User: Which surface of alkyl hydroperoxide reductase C from Pedobacter antarcticus does this minibinder cover?

Target: MLGQNEKAPDFSLQSSDFNPVSLSDFKGRKNVVLLFYPADWSPVCGDEIAVFSAMKSIFDKEDTILLGISVDSMFCHKAYTDAHQVKFPLLADFHPNGAVAQSYGVFDEQTGYCKRALFLVDKQGLINWSYLSPDEINPGADGVLEAIGKLNKSNS

Starting binder: GILKDLVEKAKTAVNIEFKEIKFESDNKVSVIVKRKDLARFLEKFFDAILEADDKGEIDYESIIDPQRYEGDDGDEDNQPVILSLRLKLKN

Here is the predicted structure of the unmutated complex.
Amino acid sequence: MLGQNEKAPDFSLQSSDFNPVSLSDFKGRKNVVLLFYPADWSPVCGDEIAVFSAMKSIFDKEDTILLGISVDSMFCHKAYTDAHQVKFPLLADFHPNGAVAQSYGVFDEQTGYCKRALFLVDKQGLINWSYLSPDEINPGADGVLEAIGKLNKSNS
Amino acid sequence: GILKDLVEKAKTAVNIEFKEIKFESDNKVSVIVKRKDLARFLEKFFDAILEADDKGEIDYESIIDPQRYEGDDGDEDNQPVILSLRLKLKN
């Protein structure tokens, strides 16, 4: 798993709105929270996504964008987003299967799903903070919000 | 207190059933809702926090605690979810 001060690997993935999203789109402009999760429609993933989606306005205030990443296709993400009114893009690490998750060190080769992990990428494209969560535990937003607060306050 | 006012604002802004709202202290509350209602309540709660912050009524660092997963894979939409909310003010 990649850690603090490592360069965040770039990617270009199709989103739940059927548009490509690249990590480099945000370099110099926004902090990015990457939320890796095993799959749409599982209960723990649903709770995690719901918490982050409800907090979108707080992340916006901190000049930070949310991106969810799983191996599901963009069509699965679209259906999930519509059904649960998810307020941030879900990106399809579908083909090659889990290639982006693998580059971050969070792909589970035994299951073919992403592990549950959070990364905070700063505006310079460096990983500021990361966390690997056990599969059955919703990590919540406390850790990444604390990291964003420290990151944004160090610039004043 | 301020946490109670913010929770009441969110509660009146939604039309959902609360199984429990328990204020554990001046800065911590436990809320039990159906899983399907979680996002809607949280959205209104965070809207209330941001509005109060914008008006200068609070200066917050509030952090939402992770909810525990407590159920089986059965009726997930109606399954109760425990949410711990803590308001932390900057001083």
């Amino acid at each position: 798993m990649l850690g603090q001060n490592e360069k965040a690997p770039d990617f270009s993935l199709q989103s739940s709105d059927f548009n490509p999203v690249s990590l480099s789109d945000f370099k110099g402009r926004k902090n990015v929270v990457l939320l890796f999760y095993p799959a749409d429609w599982s209960p723990v993933c649903g709770d995690e996504i719901a918490v982050f989606s409800a907090m979108k306005s707080i992340f916006d205030k901190e000049d930070t964008i949310l991106l969810g990443i799983s191996v599901d296709s963009m069509f699965c993400h679209k259906a999930y987003t519509d059904a649960h009114q998810v307020k941030f893009p879900l990106l399809a690490d579908f083909h090659p299967n889990g290639a982006v998750a693998q580059s971050y060190g969070v792909f589970d080769e035994q299951t073919g799903y992403c592990k549950r992990a959070l990364f905070l990428v700063d505006k310079q494209g460096l990983i500021n903070w990361s966390y690997l969560s056990p599969d059955e535990i919703n990590p919540g937003a406390d850790g990444v919000l604390e990291a964003i607060g420290k990151l944004n306050k160090s610039n004043s | 207190g301020i946490l109670k006012d913010l929770v009441e604002k969110a509660k009146t802004a939604v039309n959902i059933e609360f199984k429990e709202i328990k204020f554990e202290s001046d800065n911590k509350v436990s809320v039990i809702v159906k899983r399907k209602d979680l996002a809607r309540f949280l959205e209104k709660f965070f809207d209330a926090i941001l509005e109060a912050d914008d008006k200068g009524e609070i200066d917050y660092e509030s952090i939402i605690d992770p909810q525990r997963y407590e159920g089986d894979d059965g009726d997930e939409d109606n399954q109760p979810v425990i949410l711990s909310l803590r308001l932390k003010l900057k001083n």

Advisor: It covers a mostly helical patch, where the target's nonpolar Val51, Ala54, Met55 and Ile58 are bordered by charged Asp47, Lys61, Lys87 and Asp142. None of these binders has been made or assayed, so structures and outcomes alike are predictions.

User: What does changing the binder's arginine 86 to lysine do?

Advisor: Arg86, on strand 4, has no lasting target contact. The score is essentially unchanged, and the starting binder remains the working design. Lysine finds no partner either.

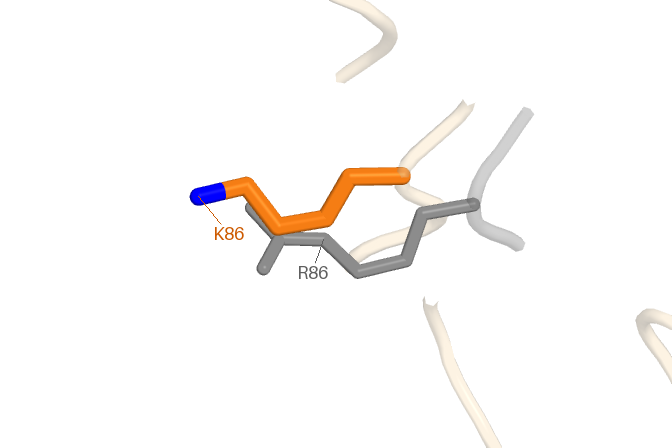
Arginine 86 to lysine, with the old side chain gray and the new orange; target residues, blue in close-ups, are too distant to appear. Throughout, dashed lines are the polar contacts of just the one model drawn; a bond that most other predictions lack is treated as absent in the text.

User: And arginine 35 to valine with glutamate 61 to glutamine?

Advisor: Arg35 and Glu61 form salt bridges with target Asp47 and Lys153, respectively. The pair is predicted to destabilize the complex and is dropped. No reliable binding arrangement emerges, perhaps because both charge pairs are removed.

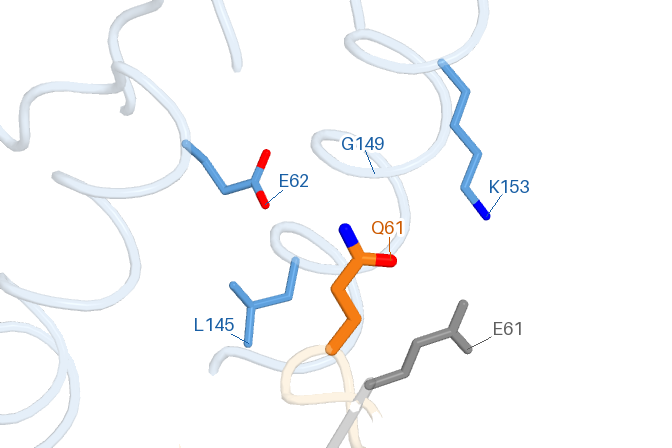
Glutamate 61 to glutamine, near target Glu62 and Lys153.

User: Tyrosine 60 to valine, isoleucine 64 to valine and lysine 90 to glutamine?

Advisor: Tyr60 grazes target Ile58 and Lys61, Ile64 rests against target Met55, and Lys90 lies near target Lys153. This step scores about level and is not kept. Val64 only brushes target Asp142; relieving the repulsion between lysines may offset lost packing.

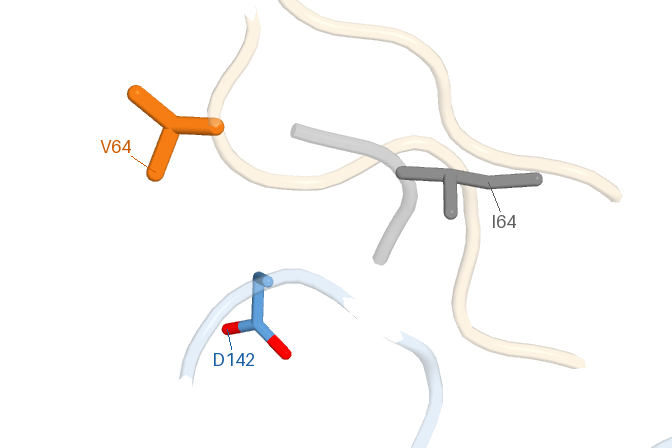
Isoleucine 64 to valine, beside target Asp142.

User: What about leucine 50 to aspartate and aspartate 54 to serine?

Advisor: On helix 2, Leu50 covers target Ser57 and Ile58, while Asp54 skims target Lys61. The score hardly moves, so the working design stands. Asp50 pairs with that lysine, possibly compensating for leucine's lost contacts.

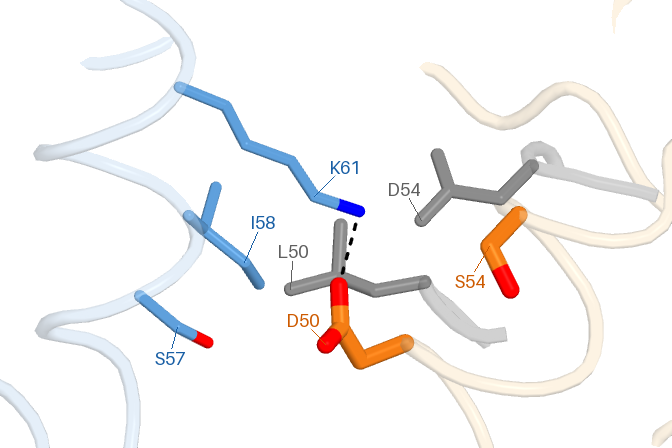
Leucine 50 to aspartate and aspartate 54 to serine, with target Ser57, Ile58 and Lys61.

User: Phenylalanine 46 to glycine, aspartate 54 to isoleucine and aspartate 65 to threonine?

Advisor: Phe46 lies against target Ala54, Met55 and Ile58; Asp54 is near target Lys61, and Asp65 near target Asp142. The variant is inferior by the score and set aside. Its placement is uncertain; losing the ring is a plausible cause, though this step cannot isolate it.

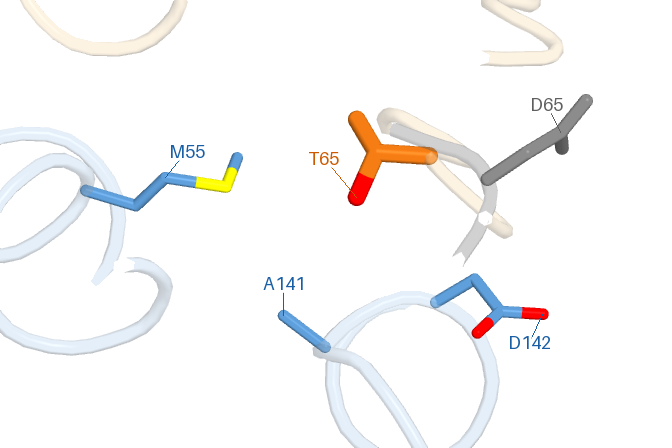
Aspartate 65 to threonine, with target Met55, Ala141 and Asp142.

User: Isoleucine 64 to phenylalanine?

Advisor: Ile64 reaches target Met55 from strand 3. The result is roughly a tie, and isoleucine stays. The ring meets target Asp142 instead, and binder Asp65 and Pro66 gain target Val51, without evident net benefit.

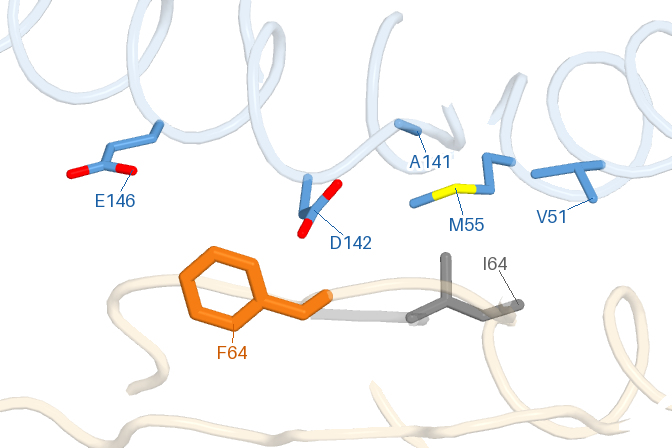
Isoleucine 64 to phenylalanine, among target Val51, Met55 and Asp142.

User: Leucine 38 to isoleucine with aspartate 65 to arginine?

Advisor: Leu38 grazes target Ala50, and Asp65 sits near the similarly charged target Asp142. Together the substitutions are predicted to stabilize the complex, and both enter the working design. Ile38 lightly meets target Asp47, Ala50 and Val51, while Arg65 brushes target Asp142. Removing charge repulsion may help, but neither substitution is assessed alone.

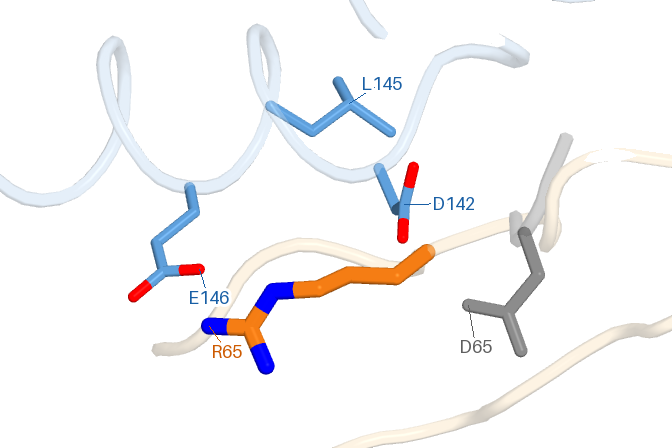
Aspartate 65 to arginine, with target Asp142, Leu145 and Glu146.

User: How about leucine 42 to tyrosine and tyrosine 69 to asparagine?

Advisor: Leu42 nestles against target Val51 and Ala54, and Tyr69 against target Asp47. Far inferior by the score, the pair is discarded. No dependable pose is found; tyrosine may crowd leucine's site, or asparagine may be too small to replace a ring.

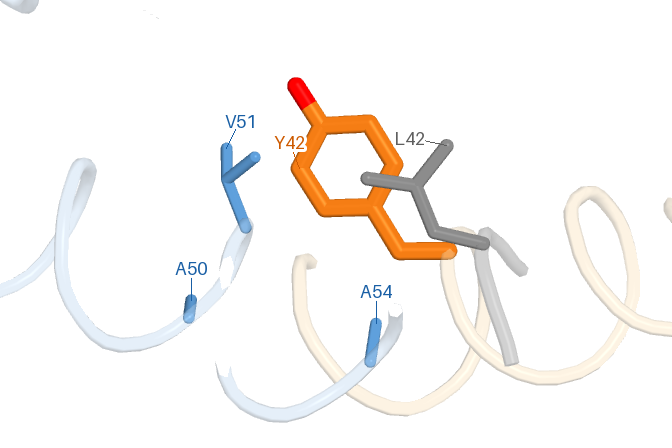
Leucine 42 to tyrosine, facing target Ala50, Val51 and Ala54.

User: Glutamate 24 to lysine, glutamate 61 to arginine and serine 62 to phenylalanine?

Advisor: Glu24 and Ser62 lack steady contacts, and Glu61 now just reaches target Lys153. The trio is superior by the score and carried forward. The binder shifts, its loop bridging Arg61 to target Glu62 and laying Phe62 on target Leu145. These contacts probably matter more than Lys24, which has no partner.

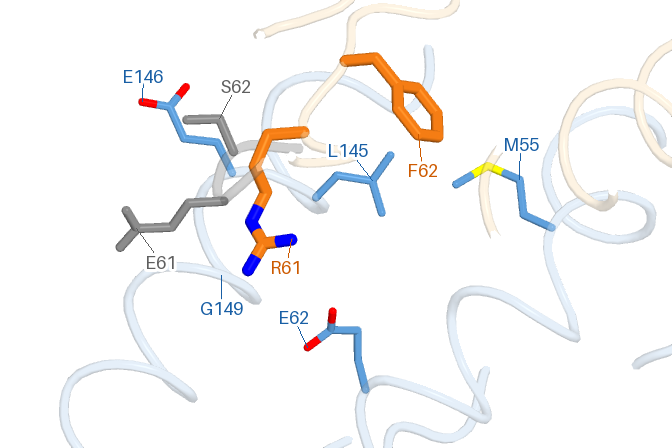
Glutamate 61 to arginine and serine 62 to phenylalanine, with target Glu62 and Leu145.

User: Phenylalanine 46 to histidine and aspartate 53 to threonine?

Advisor: Phe46 covers the target's nonpolar patch, and Asp53 pairs with target Lys61. This step is predicted to destabilize the complex greatly and is rejected. The binder cannot be placed reliably, plausibly because a polar ring suits the patch poorly and threonine cannot keep the salt bridge.

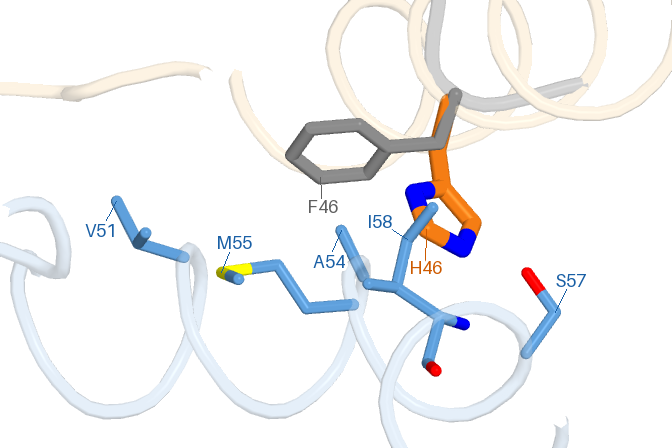
Phenylalanine 46 to histidine, with target Ala54, Met55 and Ile58.

User: Arginine 68 to threonine?

Advisor: Arg68, on strand 3, has no persistent partner. The score stays about even, leaving the working design unchanged. Threonine skims target Val44 and Asp47, apparently too lightly to matter.

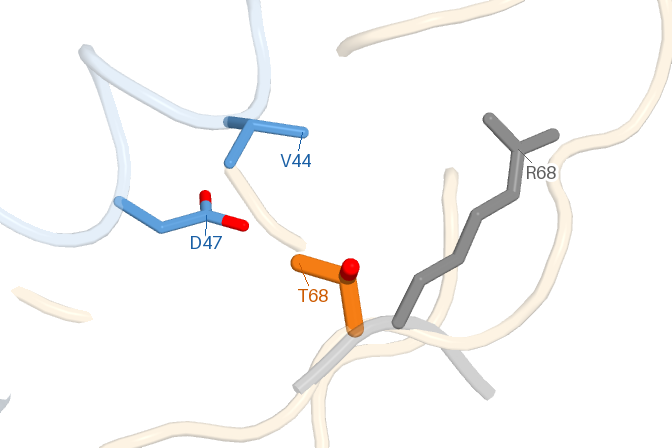
Arginine 68 to threonine, near target Val44 and Asp47.

User: Phenylalanine 62 to glutamine with isoleucine 64 to phenylalanine?

Advisor: Phe62 touches target Leu145; Ile64 now contacts target Val51 and shares a backbone hydrogen bond with target Ala141. The variant is far inferior by the score and is dropped. The binder shifts, Gln62 has no steady contact, Phe64 meets target Asp142, and helix 2 loses some packing. Since Phe64 is neutral in an earlier design, suspicion falls on losing Phe62, though the surroundings differ.

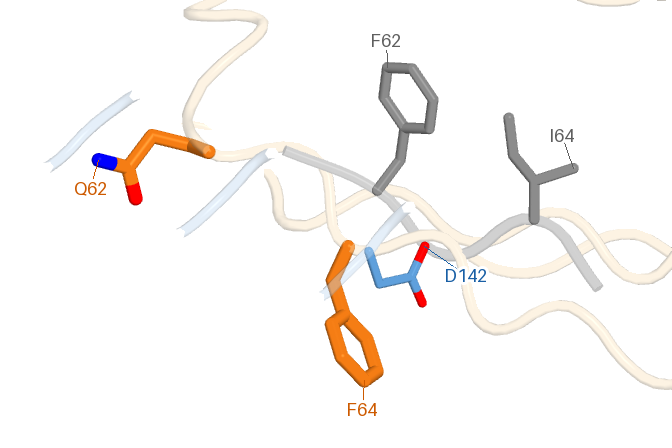
Isoleucine 64 to phenylalanine and phenylalanine 62 to glutamine, with target Asp142.

User: Phenylalanine 46 to glycine by itself?

Advisor: The ring spans target Ala54, Met55 and Ile58. Its removal is predicted to destabilize the complex severely, so Phe46 stays. No trustworthy pose remains. Glycine likely leaves the patch uncovered and may also loosen helix 2.

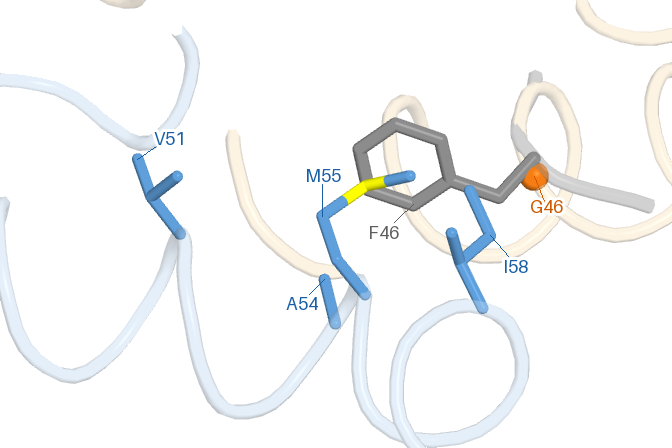
Phenylalanine 46 to glycine, opposite target Ala54, Met55 and Ile58.

User: Phenylalanine 46 to methionine and phenylalanine 62 to arginine?

Advisor: Phe46 occupies that same patch, and Phe62 rests on target Leu145. By the score this is far inferior, and neither is kept. In a shifted pose, Met46 retains target Met55 and Ile58 but misses Ala54, while Arg62 finds no partner. Reduced nonpolar contact at either site could be responsible.

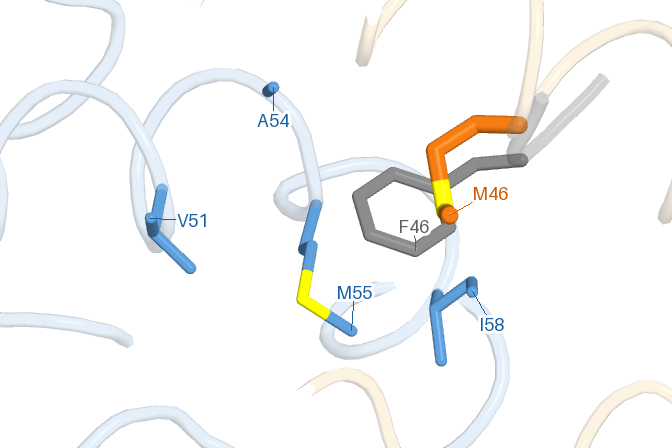
Phenylalanine 46 to methionine, with target Ala54, Met55 and Ile58.

User: Alanine 39 to leucine with arginine 68 to threonine?

Advisor: Ala39, on helix 2, scarcely reaches target Ala50 and Ala54; Arg68 has no steady contact. The pair is superior by the score and joins the working design. Leu39 fits against target Ser53, Ala54 and Gln85, although binder Glu43 loses its bridge to target Lys87. Because Thr68 alone is neutral, leucine's added packing probably explains the gain.

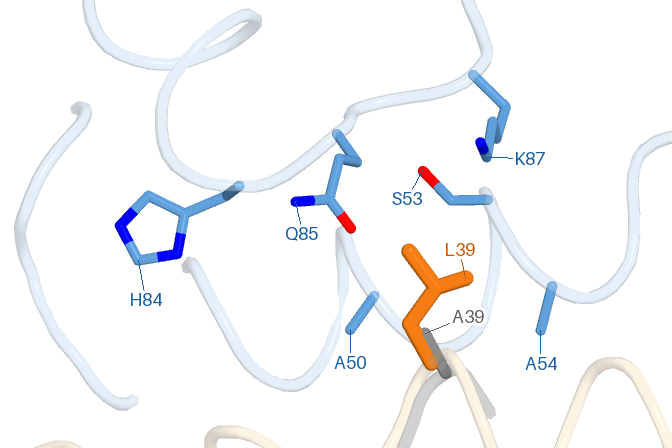
Alanine 39 to leucine, among target Ser53, Ala54 and Gln85.

User: Phenylalanine 46 to tyrosine and arginine 61 to asparagine?

Advisor: Phe46 sits on its usual patch, while Arg61 now grazes target Gly149. Predicted to destabilize the complex, this step is set aside. Tyr46 keeps the ring's contacts, but Asn61 has none, and binder Tyr60 loses its packing with target Ile58 and hydrogen bond to target Glu62. The added hydroxyl or a disturbed loop could be at fault.

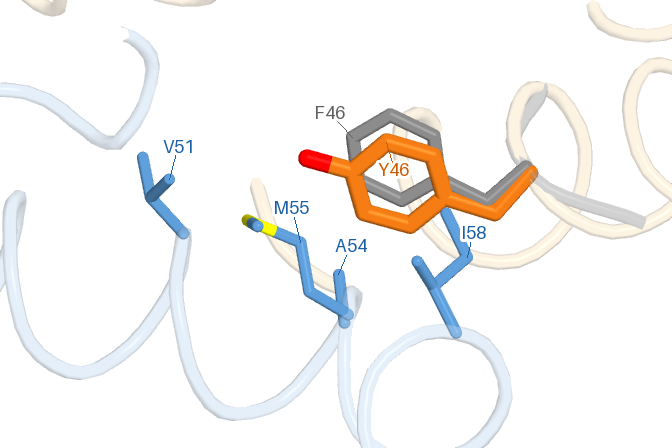
Phenylalanine 46 to tyrosine, with target Ala54, Met55 and Ile58.

User: Proline 66 to valine?

Advisor: Pro66, on strand 3, contacts target Asp47, Val51 and Asn138. Valine is predicted to stabilize the complex and is kept. It takes over binder Ile64's backbone hydrogen bond with target Ala141, while binder Val81 leaves target Asp47. Unlike proline, valine has a backbone NH and favors strands, which may improve the pairing.

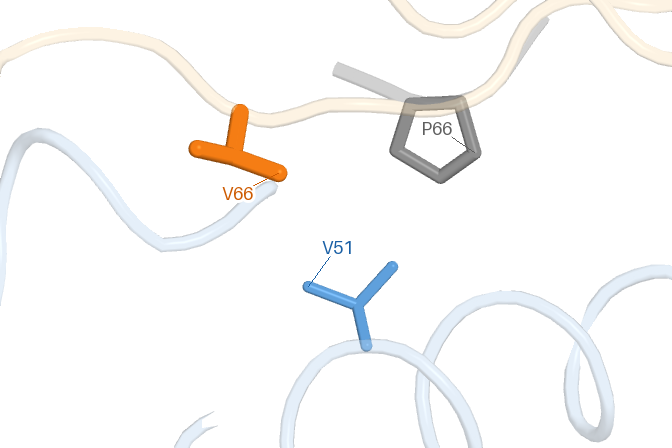
Proline 66 to valine, beside target Val51.

User: Which design comes out best, and what does this target want?

Advisor: The best, far superior to the start by the score and with a confidently predicted interface, is: GILKDLVEKAKTAVNIEFKEIKFKSDNKVSVIVKRKDILRFLEKFFDAILEADDKGEIDYRFIIRVQTYEGDDGDEDNQPVILSLRLKLKN

It carries Lys24, Ile38, Leu39, Arg61, Phe62, Arg65, Val66 and Thr68.

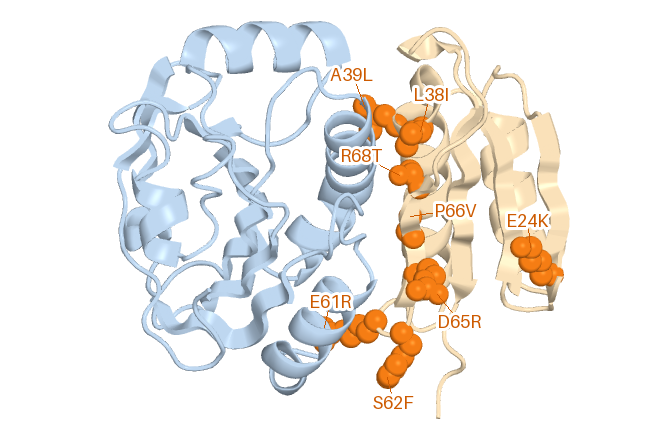
The final complex, with the target pale blue, the binder pale orange and side chains differing from the start as orange spheres.

The predictions favor a nonpolar face on binder helix 2: Phe46 over target Ala54, Met55 and Ile58, flanked by aliphatic Ile38, Leu39 and Leu42, while position 50 tolerates leucine or aspartate. Complementary charges line the rim in the final model, with Arg35 meeting target Asp47, Glu43 again meeting target Lys87, and Asp53 and Asp54 meeting target Lys61. Beyond the helix, Tyr60 hydrogen-bonds to target Glu62, and Val66 pairs with the backbone of target Ala141.

Above all, the predictions argue against glycine at binder position 46. With less certainty, since the substitutions come in combinations, they disfavor other replacements of Phe46, tyrosine at 42, an acid at 65 and polar replacements of Phe62, although the final model's main contacts do not explain that last preference.